The starting design is an 89-residue helical minibinder directed against a phage tail assembly chaperone from Eubacteriales, possibly a single domain of that protein.

Target sequence: MSNLSAFMRANVQQIENHKYVASPRIRGEDGKPVEWEICCISADEYARIRSSCIRQVPVPGKKNQFATQVDTYAFQTKVCARCTVFPDLNDAALQNDWGVVKPEELLGKLLIGGEFDDYVTEVFQHNGFKTDDELVEEAKN

Starting binder sequence: SGEDSKEMEQSILNFYTDLVRNGEELSVRQLMAGMKKLVREQAKRKGEKLTEAQVRKEGEKALVQFKIVRDLYEPQVYEEVAAEKAANN

Backbone model:
């Protein structure tokens, strides 16, 4: 009998959530910037999000020809929104306050451009997209 | 801005497509050097001066973007390059 217990959900070690200050403009009652909380997602959930952001569209002027259209912003915002444990981007009161109906839309409203780009980097690095320099340094240690 | 992000994405996609076209395999250091070059070129077009620390930080962010772009575009880049080679032969 092979021992598969190490692969059981209860026994596979989960990656701890990553705390990150996404915006110094968003502060708690103590006047300090609020820490956001980032989780990981599974490879199959990542792939489902990727597929939702890739479409086949007709080539103008070419009958029965299609081109693949990739929406990188949609992909980034959907992955980041899904990985955001705190704040709760699905909170209805918060979405209503910002005039949006989707968590990825809320994320795009909360963060200004540079904050969003930095947040994408943090989320993807926490999900195993570390820079090659970071991976090399980890291997040396 | 949103235009700067799209410009960088296109620059990264062009960089990746060239790697595929030429059959190149780059080391970690070569990829990072490539990303830093794209960062410096964008800064120059914007009239911005970046310190070496800023170039390194922006290069690291661009390297994450490179992996995202590769992950999203790889099938169609390979199809396009294959079609180019077939048409040229």
């Amino acid at each position: 009998m092979s021992n598969l217990s190490a692969f059981m959900r209860a026994n596979v070690q989960q990656i701890e959530n990553h705390k990150y200050v996404a915006s110094p403009r968003i502060r708690g009652e103590d006047g300090k910037p609020v820490e956001w909380e980032i989780c990981c997602i599974s490879a199959d959930e990542y792939a489902r999000i990727r597929s939702s952001c890739i479409r086949q569209v007709p080539v103008p002027g070419k009958k029965n020809q299609f081109a693949t259209q990739v929406d990188t912003y949609a992909f980034q915002t959907k992955v980041c929104a899904r990985c955001t444990v705190f704040p709760d981007l699905n909170d209805a009161a918060l979405q209503n306050d910002w005039g949006v109906v989707k968590p990825e839309e809320l994320l795009g409203k909360l963060l200004i451009g540079g904050e969003f780009d930095d947040y994408v980097t943090e989320v993807f690095q926490h999900n195993g997209f570390k820079t090659d320099d970071e991976l090399v340094e980890e291997a040396k240690n | 801005s949103g235009e700067d992000s799209k410009e960088m994405e296109q620059s990264i996609l062009n960089f990746y497509t060239d790697l595929v076209r030429n059959g190149e395999e780059l080391s970690v250091r070569q990829l990072m050097a490539g990303m830093k070059k794209l960062v410096r070129e964008q800064a120059k077009r914007k009239g911005e001066k970046l310190t070496e620390a800023q170039v390194r930080k922006e290069g690291e962010k661009a390297l994450v973007q490179f992996k995202i772009v590769r992950d999203l575009y790889e099938p169609q880049v390979y199809e396009e390059v294959a079609a180019e080679k077939a048409a040229n032969n």

All structures and binding effects described here come from computation, and none is a laboratory measurement.

The binder rests mainly on its third helix. Its V64, I68 and L72 form a nonpolar stripe along a target surface that includes F124, F75 and V70, with Y73 also touching V70. Around this stripe, binder K61 pairs with target D118, binder K67 reaches the target's F129–K130 loop, and binder D71 engages target Y46 and R50. From the other helices, E9 hydrogen-bonds to target T72 and V28 touches target D132.

Each mutant carries one substitution in the binder and is compared with the template, the best design up to that point.

## Mutant 1: L72V

L72V is evaluated for its effect on binding, and the prediction is strongly unfavorable. In the template, L72 on helix 3 lies against target R50, V70, T72 and F75. With valine, the binder cannot be placed reliably. Valine is shorter and branches close to the backbone, so it probably fails to fill the space that leucine occupies.

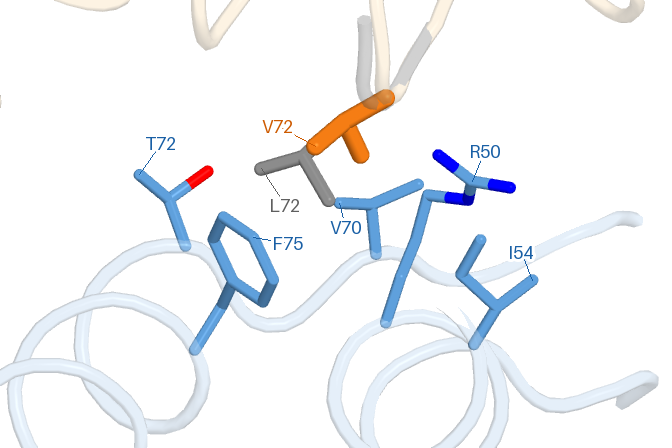
L72V overlaid on the template's pose near target R50, I54, V70, T72 and F75, with the old side chain gray, the new one orange and target residues blue. Here and below, any dashes link polar atoms that lie close in one sampled model; the text goes by what most predictions agree on, which may be fewer bonds.

## Mutant 2: S5D

For S5D, predicted binding is greatly weakened relative to the template. S5, on helix 1, only grazes target D117, and aspartate puts a negative charge beside that acidic residue. The binder shifts, and its V64 loses contact with target T121. Repulsion at the rim probably disturbs the packing farther in.

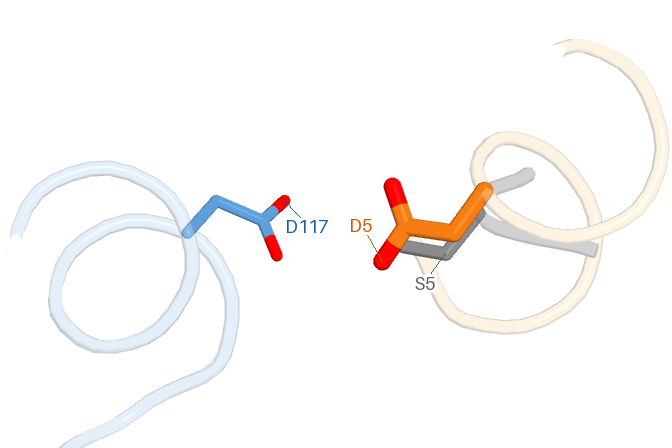
S5D beside target D117.

## Mutant 3: V64T

In brief, the forecast for V64T is much worse. V64, on helix 3, nestles against target T121, F124 and Q125, whereas the threonine mutant has no dependable binding pose. Threonine has nearly the shape of valine but exchanges a methyl for a hydroxyl. The likely problem is therefore polarity, since burying a hydroxyl without a hydrogen-bond partner is costly.

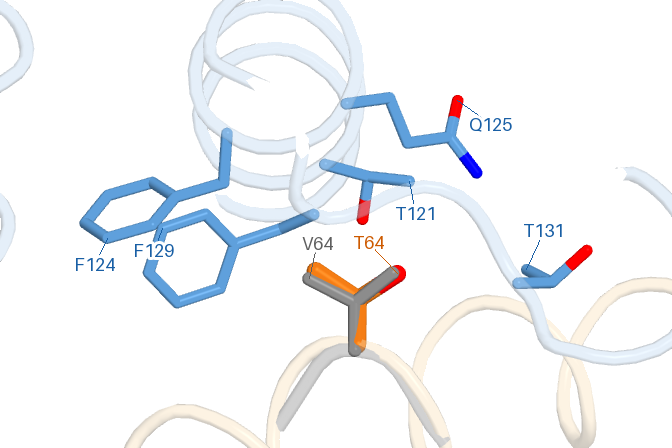
V64T overlaid on the template's pose among target T121, F124, Q125, F129 and T131.

## Mutant 4: V64I

The V64I mutant's predicted affinity is essentially maintained. Isoleucine keeps valine's contacts with target F124 and Q125, gives up T121, and reaches F129 and T131. Taken with V64T, this suggests that the site needs a nonpolar side chain and tolerates a little extra length. The template keeps valine.

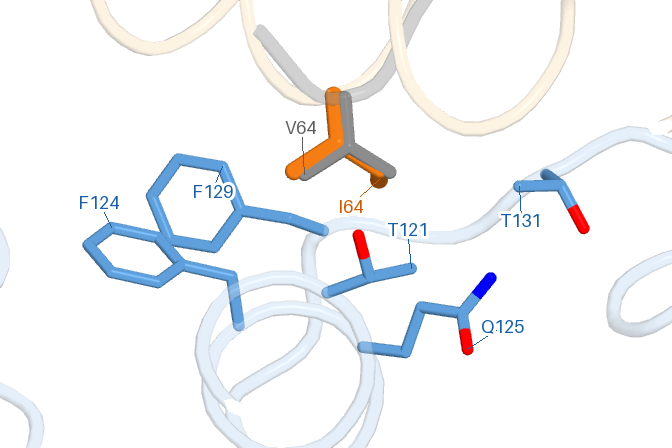
V64I among target T121, F124, Q125, F129 and T131.

## Mutant 5: L72E

When L72E is assessed, the computed effect on binding is strongly unfavorable. Leucine's contacts with target R50, V70, T72 and F75 give way to an uncertain placement of the whole binder. Although glutamate could in principle pair with R50, it would also sit beside V70 and F75, which are poor replacements for the water around a charged group.

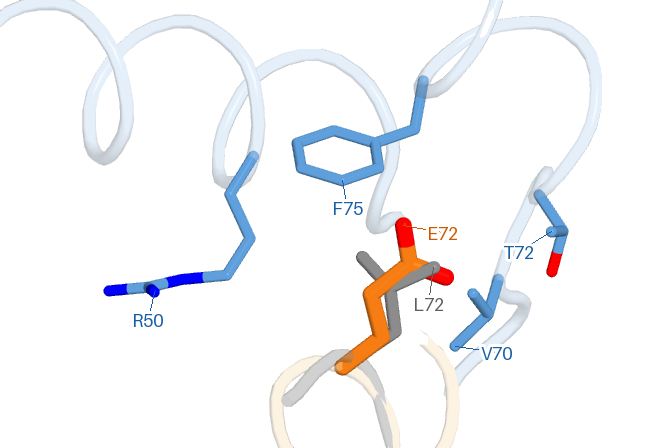
L72E overlaid on the template's pose near target R50, V70, T72 and F75.

## Mutant 6: Y73W

With Y73W, modelled binding is weaker than the template's. Both rings touch target V70 from helix 3. Elsewhere, binder S5 gains a hydrogen bond to target D117, and binder E60 loses contact with target T131. The larger indole may seat the helix less well, but the contacts give no clear cause.

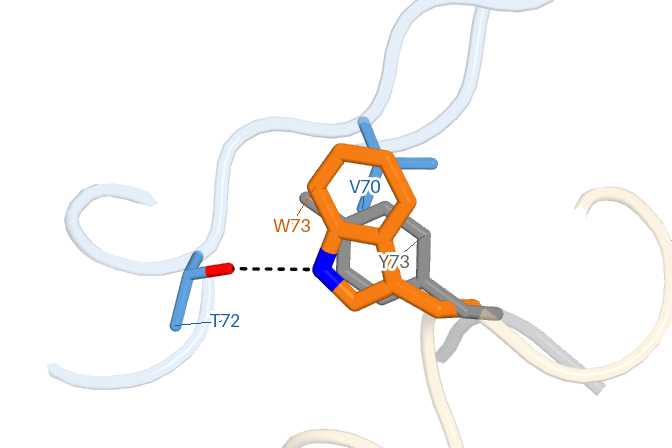
Y73W near target V70 and T72.

## Mutant 7: Y73H

Summed up, the prediction for Y73H is much worse. Histidine still touches target V70, and the hydrogen bond from binder S5 to target D117 appears again, so the contacts do not explain the loss. With both a larger ring and a smaller, more polar one faring worse, tyrosine may offer the best match of size and surface.

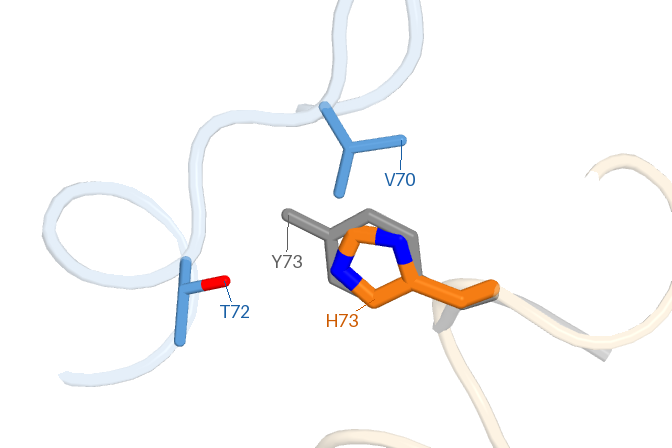
Y73H near target V70 and T72.

## Mutant 8: E60R

The E60R mutant's predicted affinity increases. E60, on helix 3, touches target T131 but holds its negative charge close to target D133. In this model arginine merely brushes target Q125, so the gain probably comes from relieving repulsion near an acidic stretch of the target. E60R is carried forward in the new template.

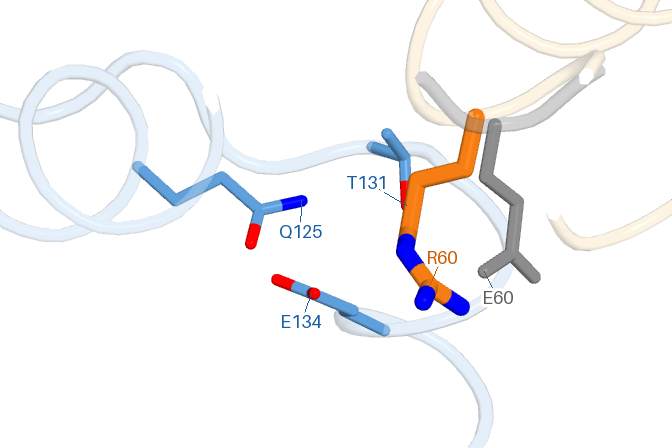
E60R near target Q125, T131 and E134.

## Mutant 9: K67Y

K67Y is examined for its effect on binding, and the prediction is favorable. In the current template, K67 on helix 3 touches only target F129. Tyrosine lies against both F129 and K130 and hydrogen-bonds to the K130 backbone. Elsewhere, binder V28 meets target T131, binder M32 meets target D132, and binder K57 forms a salt bridge with target D118.

A broad ring with a polar tip plausibly suits a loop that offers both an aromatic side chain and exposed backbone. K67Y joins E60R in the template.

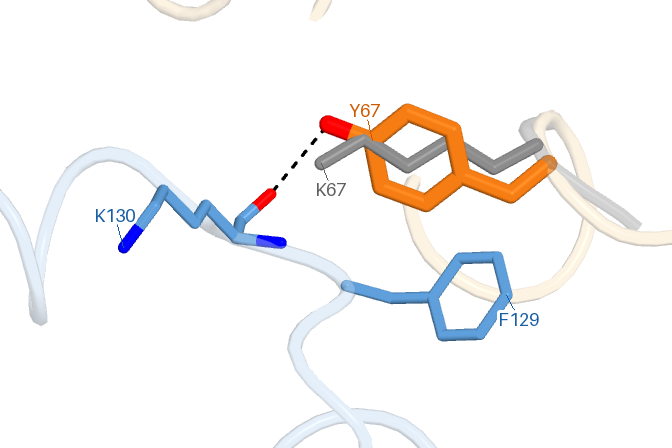
K67Y beside target F129 and K130.

## Mutant 10: D71A

For D71A, predicted binding is about unchanged relative to the template. D71, on helix 3, hydrogen-bonds to target Y46, while alanine makes only glancing contact with target Y46 and R50. The bond seems to contribute little on balance, perhaps because water can replace it or because alanine's preference for helices compensates. Aspartate stays.

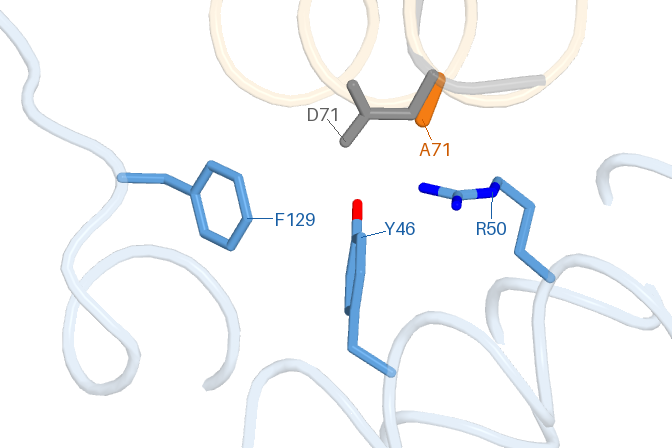
D71A near target Y46, R50 and F129.

## Mutant 11: D71W

Put briefly, D71W is expected to be much worse. Tryptophan gives up the hydrogen bond to target Y46 but spreads over target Y46, A47, R50 and F75, and a hydrogen bond involving backbone forms with R50. Meanwhile, binder L72 trades target I54 for R50, and binder Q76 loses target T68. Since alanine is tolerated, the likely fault is bulk that displaces neighboring residues. A side chain can gain contacts at the expense of the interface as a whole.

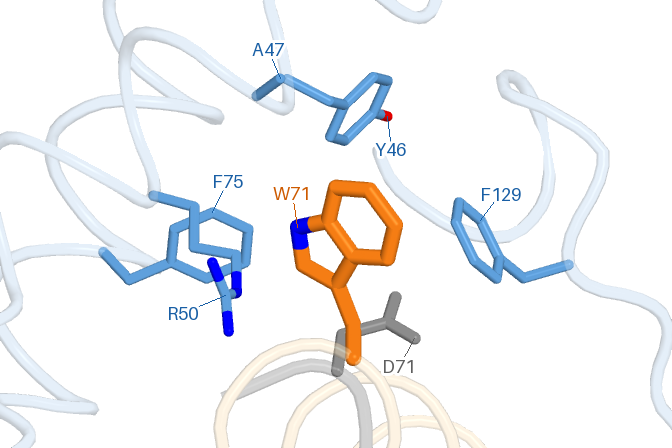
D71W among target Y46, A47, R50, F75 and F129.

## Mutant 12: A83K

The A83K mutant's modelled affinity stays about the same. Position 83 lies toward the end of helix 3, where neither alanine nor lysine makes lasting contact with the target. The added charge is presumably too distant to matter, and the substitution is not kept.

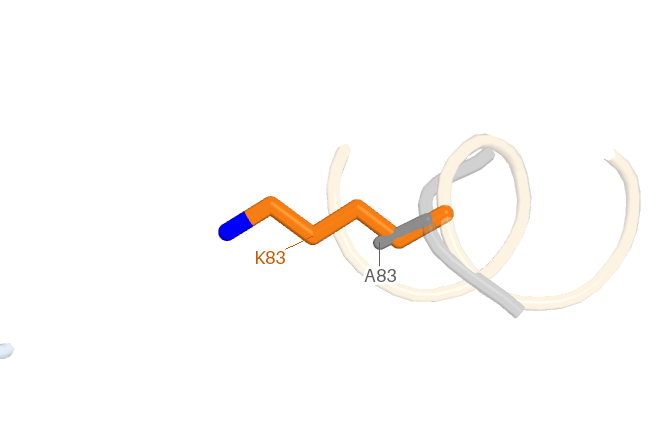
A83K, with no target residue close enough to be drawn.

## Mutant 13: L72Y

On evaluation, the predicted effect of L72Y is strongly unfavorable. In the current template, L72 fits among target I54, V70, T72 and F75. With tyrosine, no trustworthy pose emerges, probably because the rigid ring is too large. Valine, glutamate and tyrosine together point to a site that selects for both shape and nonpolar character.

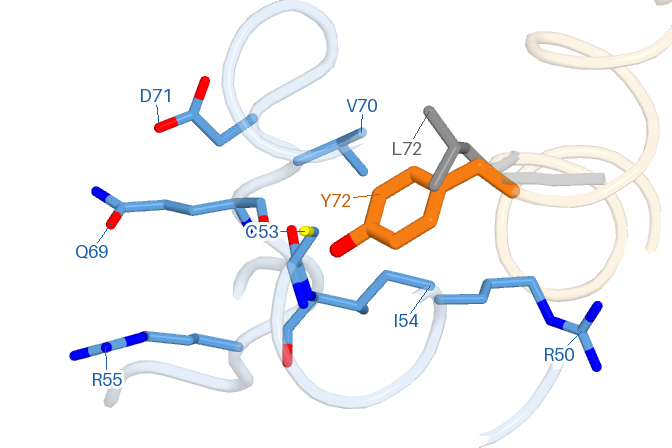
L72Y overlaid on the template's pose near target residues including R50, I54 and V70.

## Mutant 14: V28S

With V28S, computed binding is roughly level with the template's. V28, on helix 2, touches target K130 and T131, and serine keeps neither contact steadily. Binder M32 moves from target D132 to T131, which may partly compensate. Valine's contacts here appear dispensable, but serine offers no advantage and is not adopted.

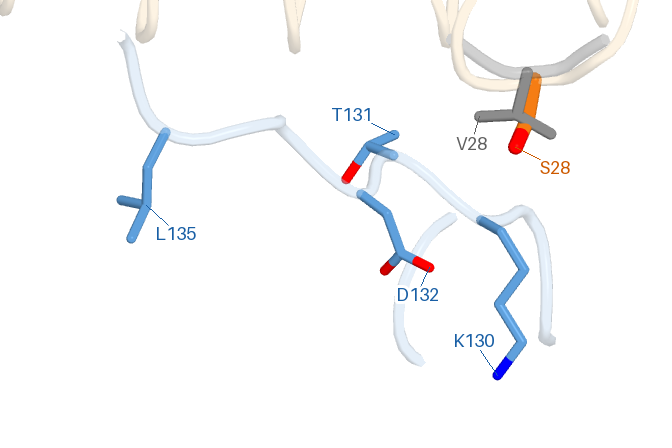
V28S near target K130, T131, D132 and L135.

## Mutant 15: R60Y

The short verdict on R60Y is that predicted binding is much worse. In the current template, R60 touches target T131 and forms a salt bridge with D133. Tyrosine loses that bridge, lies against target T121, Q125, T131 and V136, and hydrogen-bonds to Q125.

The surroundings also rearrange. Binder R29 pairs with target E134, binder M32 moves from target D132 to L135, and binder K57 loses its salt bridge with target D118. Accommodating the ring may force a poorer overall fit.

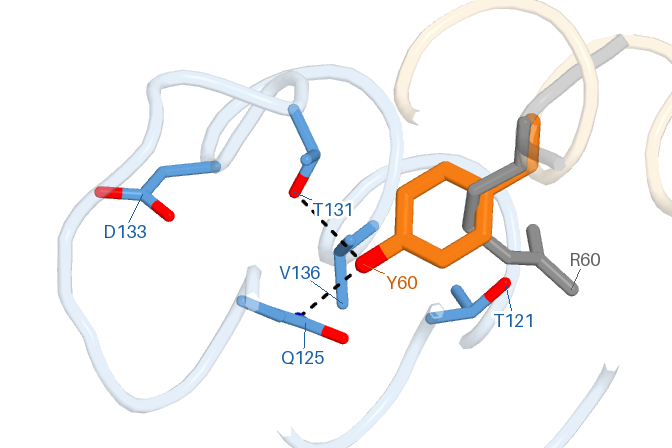
R60Y among target T121, Q125, T131, D133 and V136.

## Mutant 16: Y67H

The Y67H mutant's expected affinity decreases. Histidine retains tyrosine's contact with target F129 but loses both the contact with K130 and the hydrogen bond to its backbone. A ring alone is apparently not enough, and tyrosine's longer reach and hydroxyl probably help it span the loop.

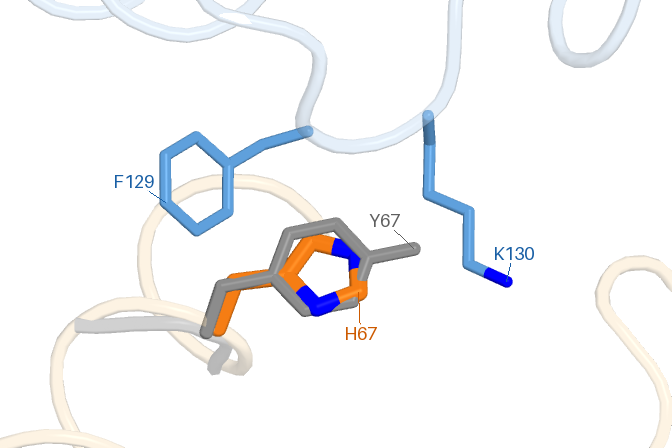
Y67H beside target F129 and K130.

## Mutant 17: Q42R

Q42R is assessed for its effect on binding, and the prediction is neutral. Neither glutamine nor arginine at this helix 2 position has a persistent contact with the target. As with A83K, positive charge away from the interface brings no evident benefit, and the template is unchanged.

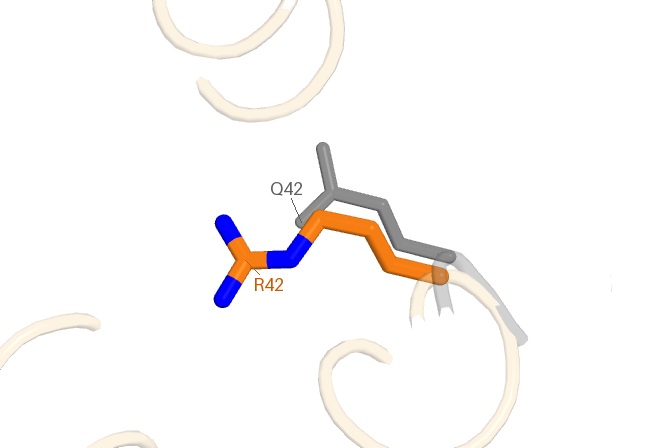
Q42R, with no target residue near enough to be drawn.

## Mutant 18: R60A

For R60A, predicted binding is essentially unchanged relative to the template. Alanine still touches target T131 but cannot form arginine's salt bridge with D133, and binder M32 shifts from target D132 to T131. The bridge thus appears dispensable. This supports the inference that E60R helps mainly by removing an acid, and that R60Y suffers from its bulk. Arginine is retained.

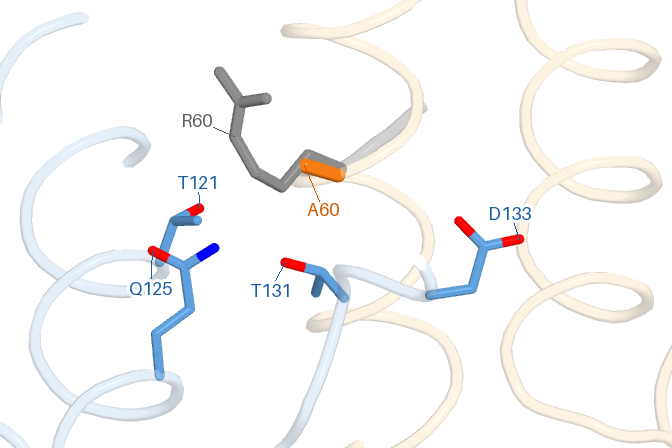
R60A near target T121, Q125, T131 and D133.

## Mutant 19: R60D

In sum, the forecast for R60D is much worse. Arginine's contact with target T131 and salt bridge with D133 give way to a complex that cannot be modelled with confidence. Because alanine is tolerated, losing arginine is an unlikely explanation. More probably, aspartate restores the repulsion from the target's acidic stretch.

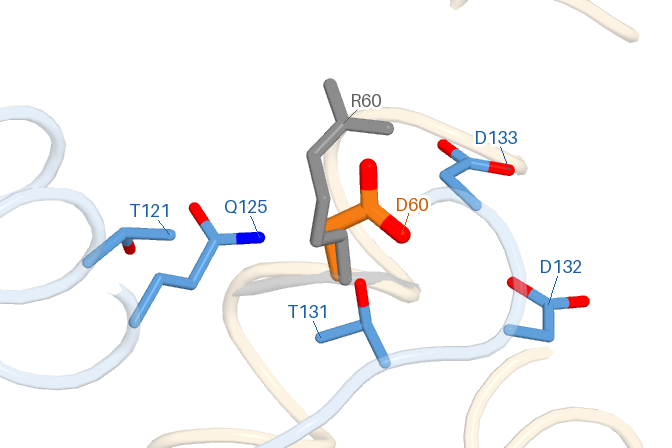
R60D overlaid on the template's pose near target T121, Q125, T131, D132 and D133.

## The resulting design

The best design overall carries E60R and K67Y. It is predicted to bind far better than the starting design, and its interface is modelled with confidence.

Final binder sequence: SGEDSKEMEQSILNFYTDLVRNGEELSVRQLMAGMKKLVREQAKRKGEKLTEAQVRKEGRKALVQFYIVRDLYEPQVYEEVAAEKAANN

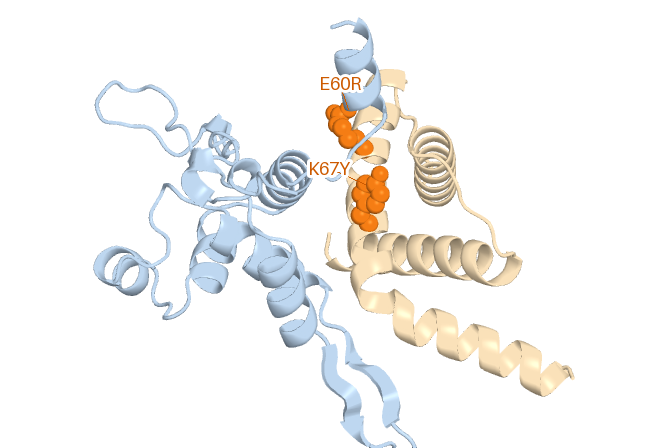
The whole final complex, with the target pale blue, the binder pale orange and the side chains that differ from the start shown as orange spheres.

## What the target asks of a binder

The predictions favor an interface carried by helix 3, with closely fitted nonpolar side chains at its center. Binder position 72 calls for leucine against target I54, V70, T72 and F75, and position 64 for valine or isoleucine against target F124. Between them, binder I68 touches both target phenylalanines, although its importance is untested. Tyrosine is the preferred residue among those tried at position 73, beside target V70, and at position 67, where it lies along target F129 and K130 and bonds to the backbone.

At the rim, the predictions favor arginine or alanine at binder position 60 and aspartate or alanine at 71, while the substitutions tried at 28, 42 and 83 make little difference. They argue against polar residues at 64 and 72, a shorter or bulkier replacement for L72, and large rings at 60 and 71. They also argue against acidic side chains at 5 and 60, which face the target's own negative charges at D117 and D133.